Mutations in a nanobody modelled against a Sphingomonas PilZ domain

The target is a PilZ domain-containing protein from Sphingomonas, and the sequence used may represent a single domain of it. The site is a largely nonpolar surface of strands and loops, together with the target's N-terminal segment. Every structure and binding outcome described here comes from computational prediction, and none has been measured in an experiment.

Target sequence: MASSAEHLGKAALRSEPRQGVLLDATVKAYRAAPLAAAVIDLSTGGAMLAADTSALHKGDEIVLDAAGKQIVATVAWSNESFFGLAFHRRLDDREMSWLKRVGRA

Starting nanobody (VHH) sequence: QVKLEESGGGSVQAGGSLRLSCAASGHTSYKILWGWFRQVPGKEREGVARIITIIGSPWYADSVRDRFTISQDNAKNTVYLQMNSLKLEDTAIYYCTLIYFDDIGDGDIYKVWGQGTQVTVSS

The two are predicted to dock like this:
Amino acid sequence: MASSAEHLGKAALRSEPRQGVLLDATVKAYRAAPLAAAVIDLSTGGAMLAADTSALHKGDEIVLDAAGKQIVATVAWSNESFFGLAFHRRLDDREMSWLKRVGRA
Amino acid sequence: QVKLEESGGGSVQAGGSLRLSCAASGHTSYKILWGWFRQVPGKEREGVARIITIIGSPWYADSVRDRFTISQDNAKNTVYLQMNSLKLEDTAIYYCTLIYFDDIGDGDIYKVWGQGTQVTVSS
Repeated sequence: MASSAEHLGKAALRSEPRQGVLLDATVKAYRAAPLAAAVIDLSTGGAMLAADTSALHKGDEIVLDAAGKQIVATVAWSNESFFGLAFHRRLDDREMSWLKRVGRA
Repeated sequence: QVKLEESGGGSVQAGGSLRLSCAASGHTSYKILWGWFRQVPGKEREGVARIITIIGSPWYADSVRDRFTISQDNAKNTVYLQMNSLKLEDTAIYYCTLIYFDDIGDGDIYKVWGQGTQVTVSS
């Protein structure tokens, strides 16, 4: 039988449902090289991403560049393969719809 | 329900090569990350390699870097581990893993493990 499913990441506490996406992105801290990442879920207040997280630390301020949008965020948590972002502002319905549409697999 | 089936394990002399395969069956909306782990009986399971599907960026444990190569074939729902220059210490049970999204029900991210395939390296 398959192993029990488990939720693999922690995002910032959210009041909104999480939305699955698969979307190429770049994460960039001030004066750092851009880091390639994949957005794998999304809410109005944050996102979970996959990347090589060796240079990311909780509390880092970064710009998420995805689907032509630049979103300022703080790294809320990280582990070796995943990290969570807390957005500095909530995304509106139009932004959410756009990101979900581009990030449909 | 997603299932993983490993193949390609076996016995080989030191310095030899093996290629492991792991095929996913069952429904996913999208696959996120393939991984290979290994375990020697009596020791903790250790990560060997992983690849993020959409980026294609691999990661390797230091003990296998430059000898092992992870790759994927998305059309076949399959991940591979090419193991070259094998050493006695590479003897272990090798497990593949998949992290995926499934929109059945509430939609969420899941992790599944294969049953493992034995690799034995002898001198």

Residues are numbered sequentially along each chain, without an antibody numbering scheme. In the starting model, the nanobody's CDR1 lies against the target's Gly20 to Leu22, Ile40 and Phe82. CDR2 covers target residues Leu22 to Asp24, Ala36 to Ala38, Ala50 and Ala51, and hydrogen bonds with Glu80 and Ser81. CDR3 reaches the target's Ala5, Leu8, Gly20, Ile40 and Phe82. All mutations are in the nanobody, and each trial is built on and compared with the running best, initially the starting design.

Trial 1 makes D102R in CDR3, where the aspartate has no stable contact with the target. Predicted affinity rises sharply, and the mutation is carried forward. The arginine finds no stable partner either, but other residues adjust: the nanobody's Phe101 gains target Val21, its Ile104 forms a backbone hydrogen bond with target Gly20, and its Ile55 trades target Ala38 for Asp24. The benefit is probably indirect, perhaps because reversing the charge changes how the acidic CDR3 loop settles.

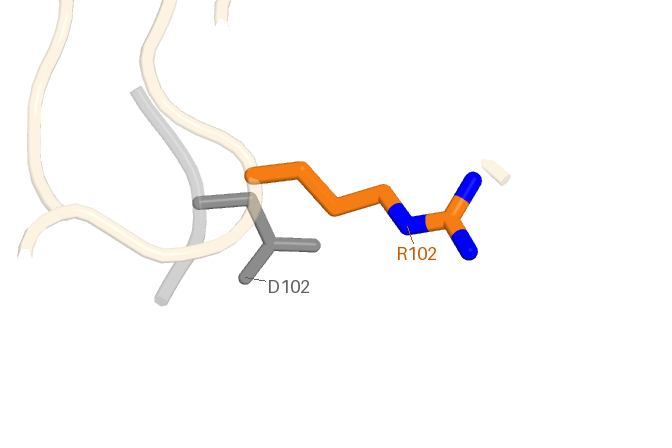
D102R, with the old side chain in gray and the new one in orange; target residues, blue in these close-ups, are too distant to appear here. Here and below, any dashes link polar atoms that lie close in one sampled model; some don't hold up in repeat predictions, and the text doesn't count them.

Trial 2 introduces D108K, replacing a CDR3 aspartate that only grazes the target's His7 and Lys10. The modelled interface improves, and the lysine joins Arg102 in the running best. It makes no persistent contact, and the backbone hydrogen bond between nanobody Ile104 and target Gly20 disappears. The contacts do not explain the gain, although removing another negative charge from this loop may contribute.

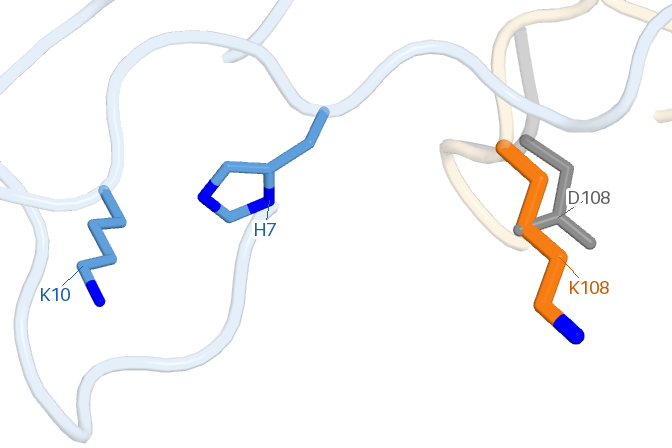
D108K, shown with target residues His7 and Lys10.

Trial 3 combines R50Q/I109V. In CDR2, Arg50 lies against target Glu80 and hydrogen bonds to its backbone and to Ser81, while Ile109 in CDR3 rests on target Leu8. The pair is predicted to be severely damaging, and no reliable binding arrangement emerges. Glutamine lacks the reach and charge of arginine, and valine offers less nonpolar surface than isoleucine. Either loss could be responsible.

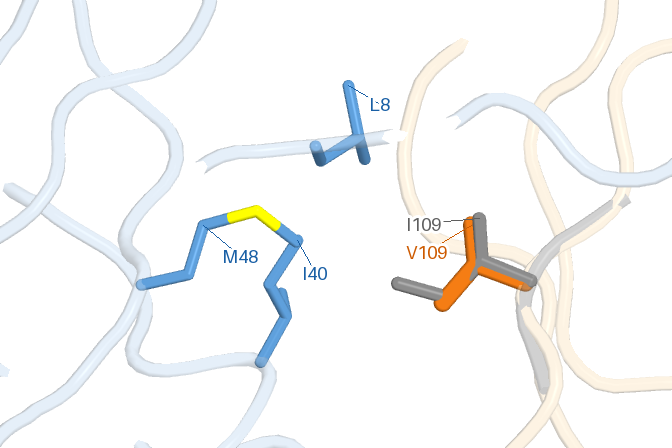
I109V superimposed on the earlier design's pose, with target residues Leu8, Ile40 and Met48.

Trial 4 tests G107L at a CDR3 glycine that brushes the target's Gly20. Computed binding goes down steeply. The leucine does reach target Arg18 and Gln19, but nanobody Phe101 loses target Val21 and nanobody Ile109 loses target Leu8. Glycine permits backbone shapes that other residues resist, so a bulky replacement may distort the loop at a cost that its new contacts cannot repay.

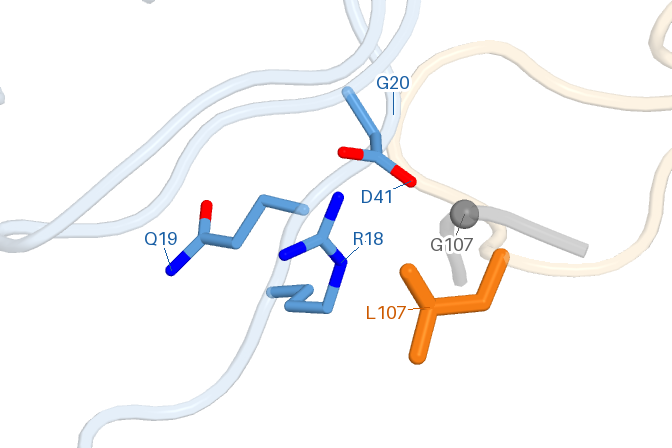
G107L beside the target's Arg18, Gln19, Gly20 and Asp41.

In trial 5, I52V shortens a CDR2 side chain that sits on target Ala50 and Ala51. This is predicted to weaken binding greatly. Valine keeps the contact with Ala50 but no longer reaches Ala51. Because alanines project so little, the nanobody probably has to supply the volume that fills this part of the interface, although the penalty is large for such a small change in contacts.

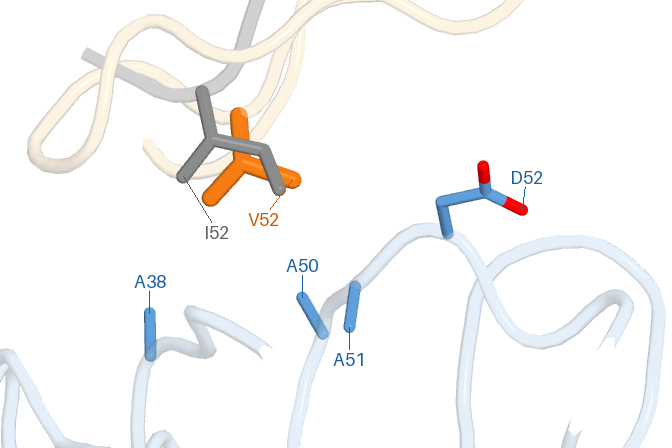
I52V with target residues Ala38, Ala50, Ala51 and Asp52.

Trial 6 reverses a CDR3 charge with K111E, where the lysine makes only glancing contact with the target's Ser4 and Glu6. The mutation is predicted to be tolerated, with no clear gain, and the running best keeps its lysine. The glutamate has no stable partner, the nanobody shifts on the target, and its Ile109 loses target Leu8. This suggests that the position is permissive and that the earlier gains do not reflect a simple preference for positive charge throughout CDR3.

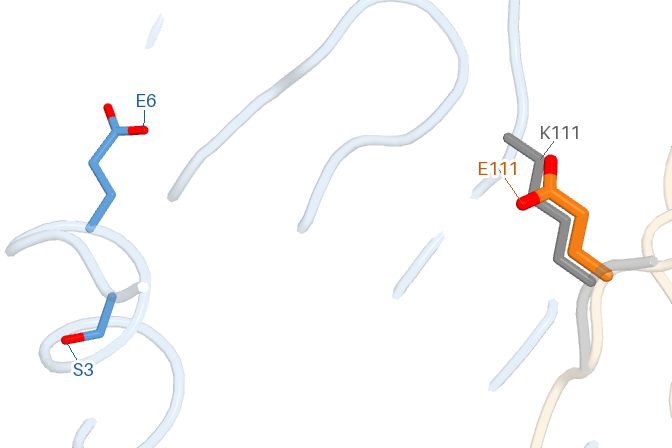
K111E near target residues Ser3 and Glu6.

Trial 7 places L33R in CDR1, where the leucine now lightly touches the target's Ser81 and Phe82. The modelled interface deteriorates drastically, to the point that the nanobody cannot be placed with confidence. A long, charged side chain is plausibly a poor fit beside the target's phenylalanine, where it could be partly shielded from water. Light contact evidently need not mean that a position is free to change.

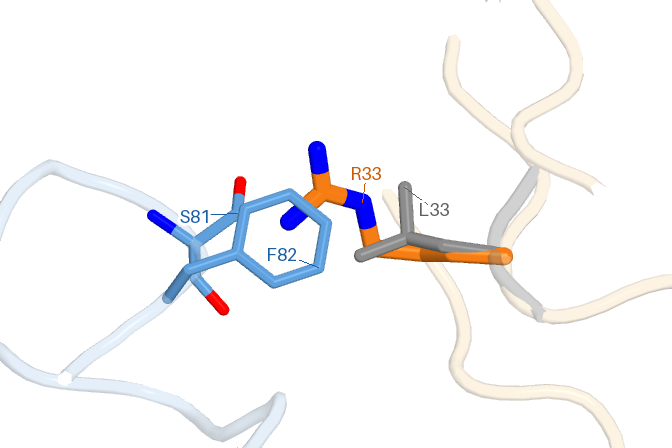
L33R overlaid on the earlier design's pose, next to the target's Ser81 and Phe82.

Trial 8 removes a hydroxyl group with Y30F, at a CDR1 tyrosine lying against target Leu22. Predicted affinity falls. The phenylalanine still rests on Leu22, and the only contact lost is between nanobody Ile55 and target Asp24. Tyr30 hydrogen bonded to the target backbone in the starting model, which hints at a use for the hydroxyl, but those bonds are not evident in the running best and the explanation remains tentative.

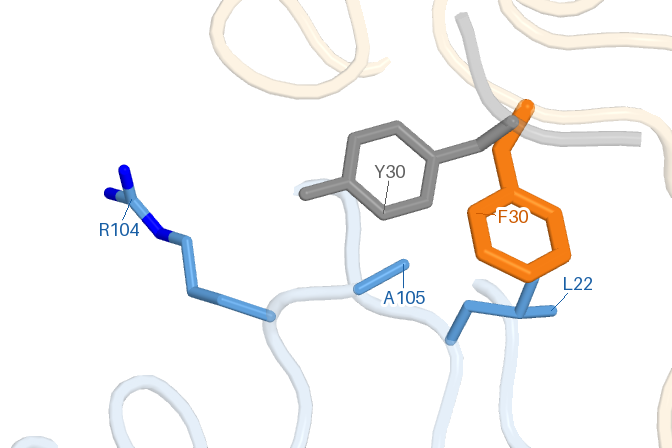
Y30F with the target's Leu22, Arg104 and Ala105.

Trial 9 replaces two CDR3 glycines through G105Y/G107K. Gly105 skims the target's Arg104, and Gly107 skims its Gly20. Computed binding drops far below that of the running best, and the complex has no dependable model. The result agrees with the idea from G107L that this loop needs a small, flexible residue, but it cannot show whether position 105 shares that need.

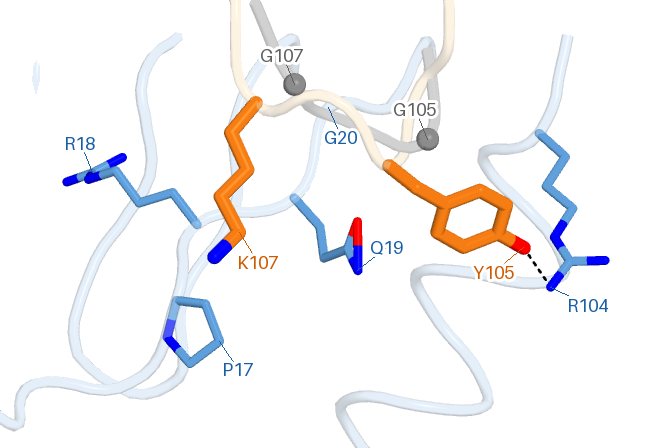
G105Y/G107K with target residues Pro17 to Gly20 and Arg104.

Trial 10 pairs K31P/F101V. Lys31 in CDR1 has marginal contact with target Leu22, whereas Phe101 in CDR3 spreads across target Gly20, Val21 and Ile40. Together the mutations are predicted to be highly damaging, leaving the binding position unresolved. Valine is unlikely to cover the surface that the aromatic ring does, and proline may strain the CDR1 backbone. Their separate effects are unknown.

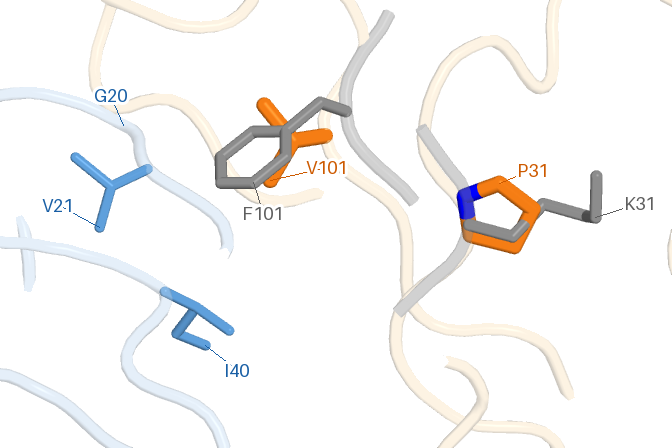
K31P/F101V, with the target's Gly20, Val21 and Ile40 drawn.

Trial 11 examines I54M in CDR2, where the isoleucine nestles against target Leu22, Leu23, Asp24 and Ala38. The modelled interface deteriorates. Methionine touches the same residues, while nanobody Ile55 loses target Asp24. Elsewhere, the nanobody's Leu33 gains packing on target Phe82, and its Arg50 packs against target Ser81 and hydrogen bonds to the backbone of Ala51. These additions bring no net benefit, possibly because a flexible, unbranched side chain fills the space less firmly than isoleucine.

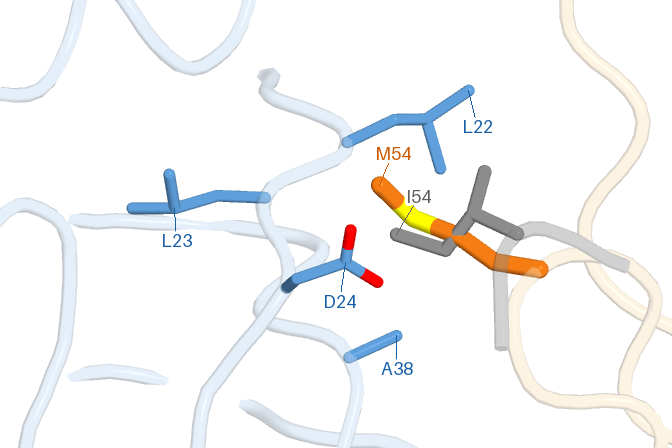
I54M among target residues Leu22, Leu23, Asp24 and Ala38.

Trial 12 tries I54L at the same isoleucine, on the same patch of the target. Predicted affinity is essentially unchanged, and the running best retains isoleucine. Leucine preserves the contacts at this position. Nanobody Ile55 again loses target Asp24, so that loss alone is unlikely to explain the declines with I54M or Y30F. Taken together, the variants at position 54 suggest a preference for a branched aliphatic side chain.

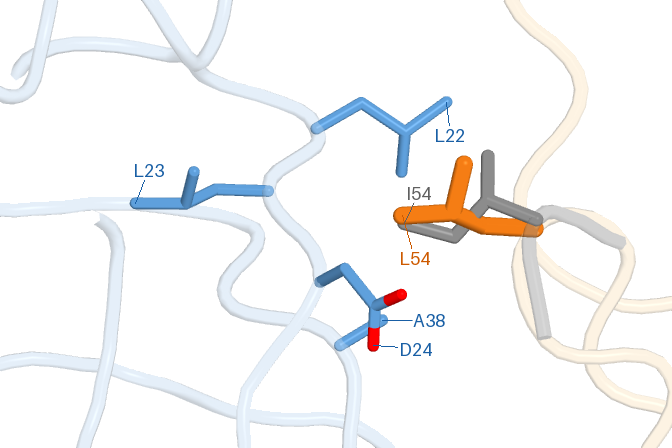
I54L among target residues Leu22, Leu23, Asp24 and Ala38.

Trial 13 applies R102D, restoring the original CDR3 aspartate in place of an arginine with no lasting target contact. The reversion is predicted to weaken binding severely, and no convincing complex is obtained. Arginine is therefore strongly favored over aspartate here even with Lys108 present. Direct contacts offer no explanation, which leaves loop conformation or longer-range electrostatics as possible causes.

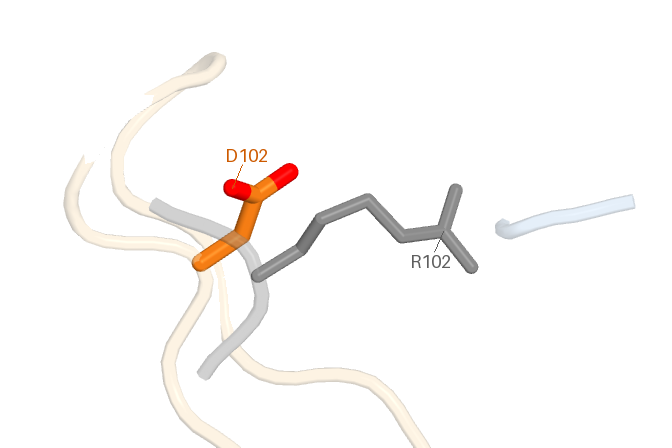
R102D, with no target residue near enough to be drawn.

Trial 14 makes I52T/W59Y in CDR2. Ile52 covers target Ala50 and Ala51, and Trp59 just reaches target Asp52. Computed binding goes down by a wide margin, and the nanobody's placement becomes uncertain. Threonine is both shorter and more polar than isoleucine, so the result fits the volume requirement inferred from I52V. The smaller aromatic ring at position 59 may also contribute.

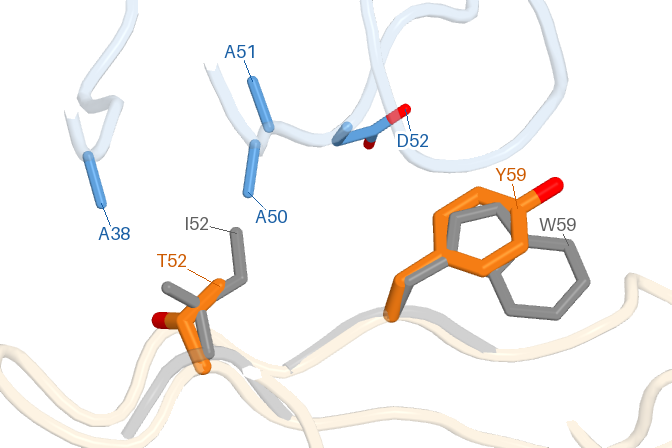
I52T/W59Y laid over the earlier design's pose, with target residues Ala38, Ala50, Ala51 and Asp52.

Trial 15 brings together L33I/I55E. Leu33 in CDR1 sits at the edge of target Ser81 and Phe82, and Ile55 in CDR2 lies on target Asp24, Ala36 and Ala37. Predicted affinity falls sharply, with no trustworthy binding geometry. Glutamate would put a negative charge beside an aspartate and against nonpolar alanines, which makes it a plausible cause. However, position 33 also responded badly to arginine and may be sensitive to shape, so neither mutation can be singled out.

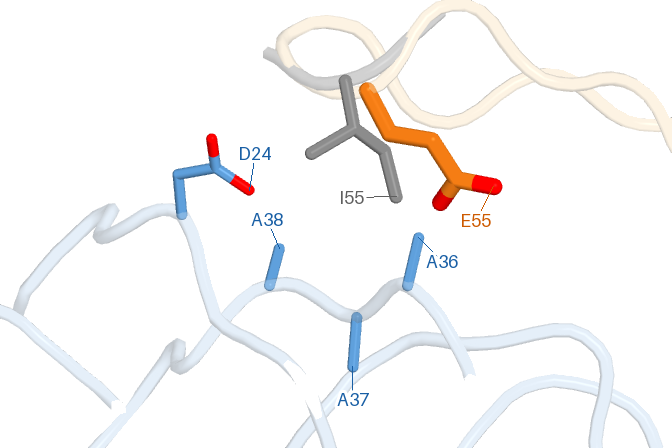
I55E superimposed on the earlier design's pose, with the target's Asp24 and Ala36 to Ala38.

Trial 16 introduces S57T/P58A at adjacent CDR2 residues, neither of which has a stable target contact. The pair is predicted to be advantageous and enters the running best. Thr57 just touches target Ala36 and Ala58 makes no steady contact, but the neighboring Trp59 now packs against target Ala51 and Ser81. Nanobody Ile52 loses target Ala51, and Arg50 gives up its hydrogen bond to the backbone of target Glu80. The loop may relax so that the tryptophan seats better, covering the alanine that Ile52 releases, although the credit cannot be divided between the mutations.

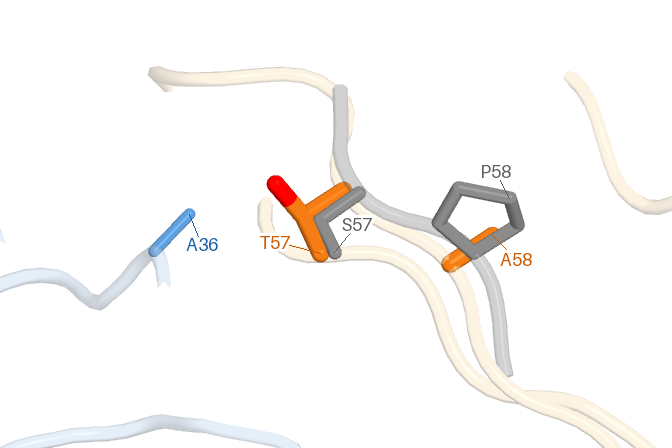
S57T/P58A with target residue Ala36.

The best design overall carries S57T/P58A/D102R/D108K. Its predicted binding is far stronger than that of the starting nanobody, and its interface is modelled with confidence.

Final nanobody sequence: QVKLEESGGGSVQAGGSLRLSCAASGHTSYKILWGWFRQVPGKEREGVARIITIIGTAWYADSVRDRFTISQDNAKNTVYLQMNSLKLEDTAIYYCTLIYFRDIGDGKIYKVWGQGTQVTVSS

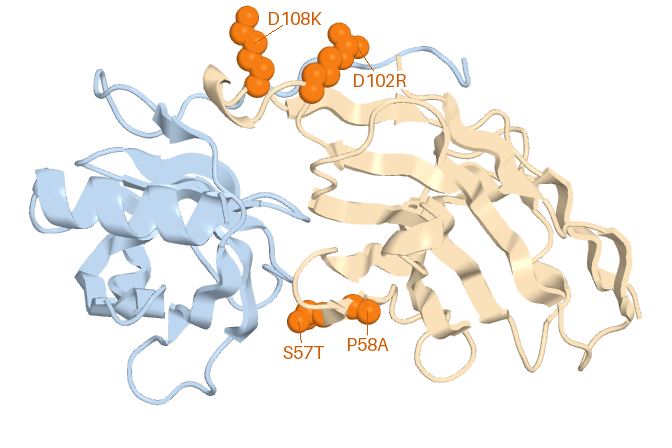
The final complex, with the target in pale blue, the nanobody in pale orange and the side chains that differ from the start as orange spheres.

For this target, the predictions favor broad nonpolar coverage with a few polar anchors. In CDR2, they favor the full length of isoleucine at position 52 over target Ala50, and isoleucine or leucine at 54 against target Leu22 to Asp24 and Ala38. In CDR1, tyrosine is preferred to phenylalanine at 30 beside target Leu22, and leucine to arginine at 33 beside target Phe82.

Other nanobody residues support the final model but were changed only in pairs, so their individual importance is less certain. Ile55 covers target Asp24, Ala36 and Ala37, Trp59 covers Ala51, Asp52 and Ser81, and Phe101 covers Gly20, Val21 and Ile40. Arg50 forms a salt bridge with target Glu80 and a hydrogen bond with Ser81. Ile109 packs against target Leu8 and Met48, and the backbones of Ile109 and Lys111 hydrogen bond with target Leu8 and Glu6, respectively.

The predictions also favor nanobody residues that make little direct contact: Arg102, Lys108, Gly107 and the Thr57/Ala58 pair. They argue against aspartate at 102 or 108, bulk at 107, a shorter side chain at 52, methionine at 54, and charged residues over the target's nonpolar patches.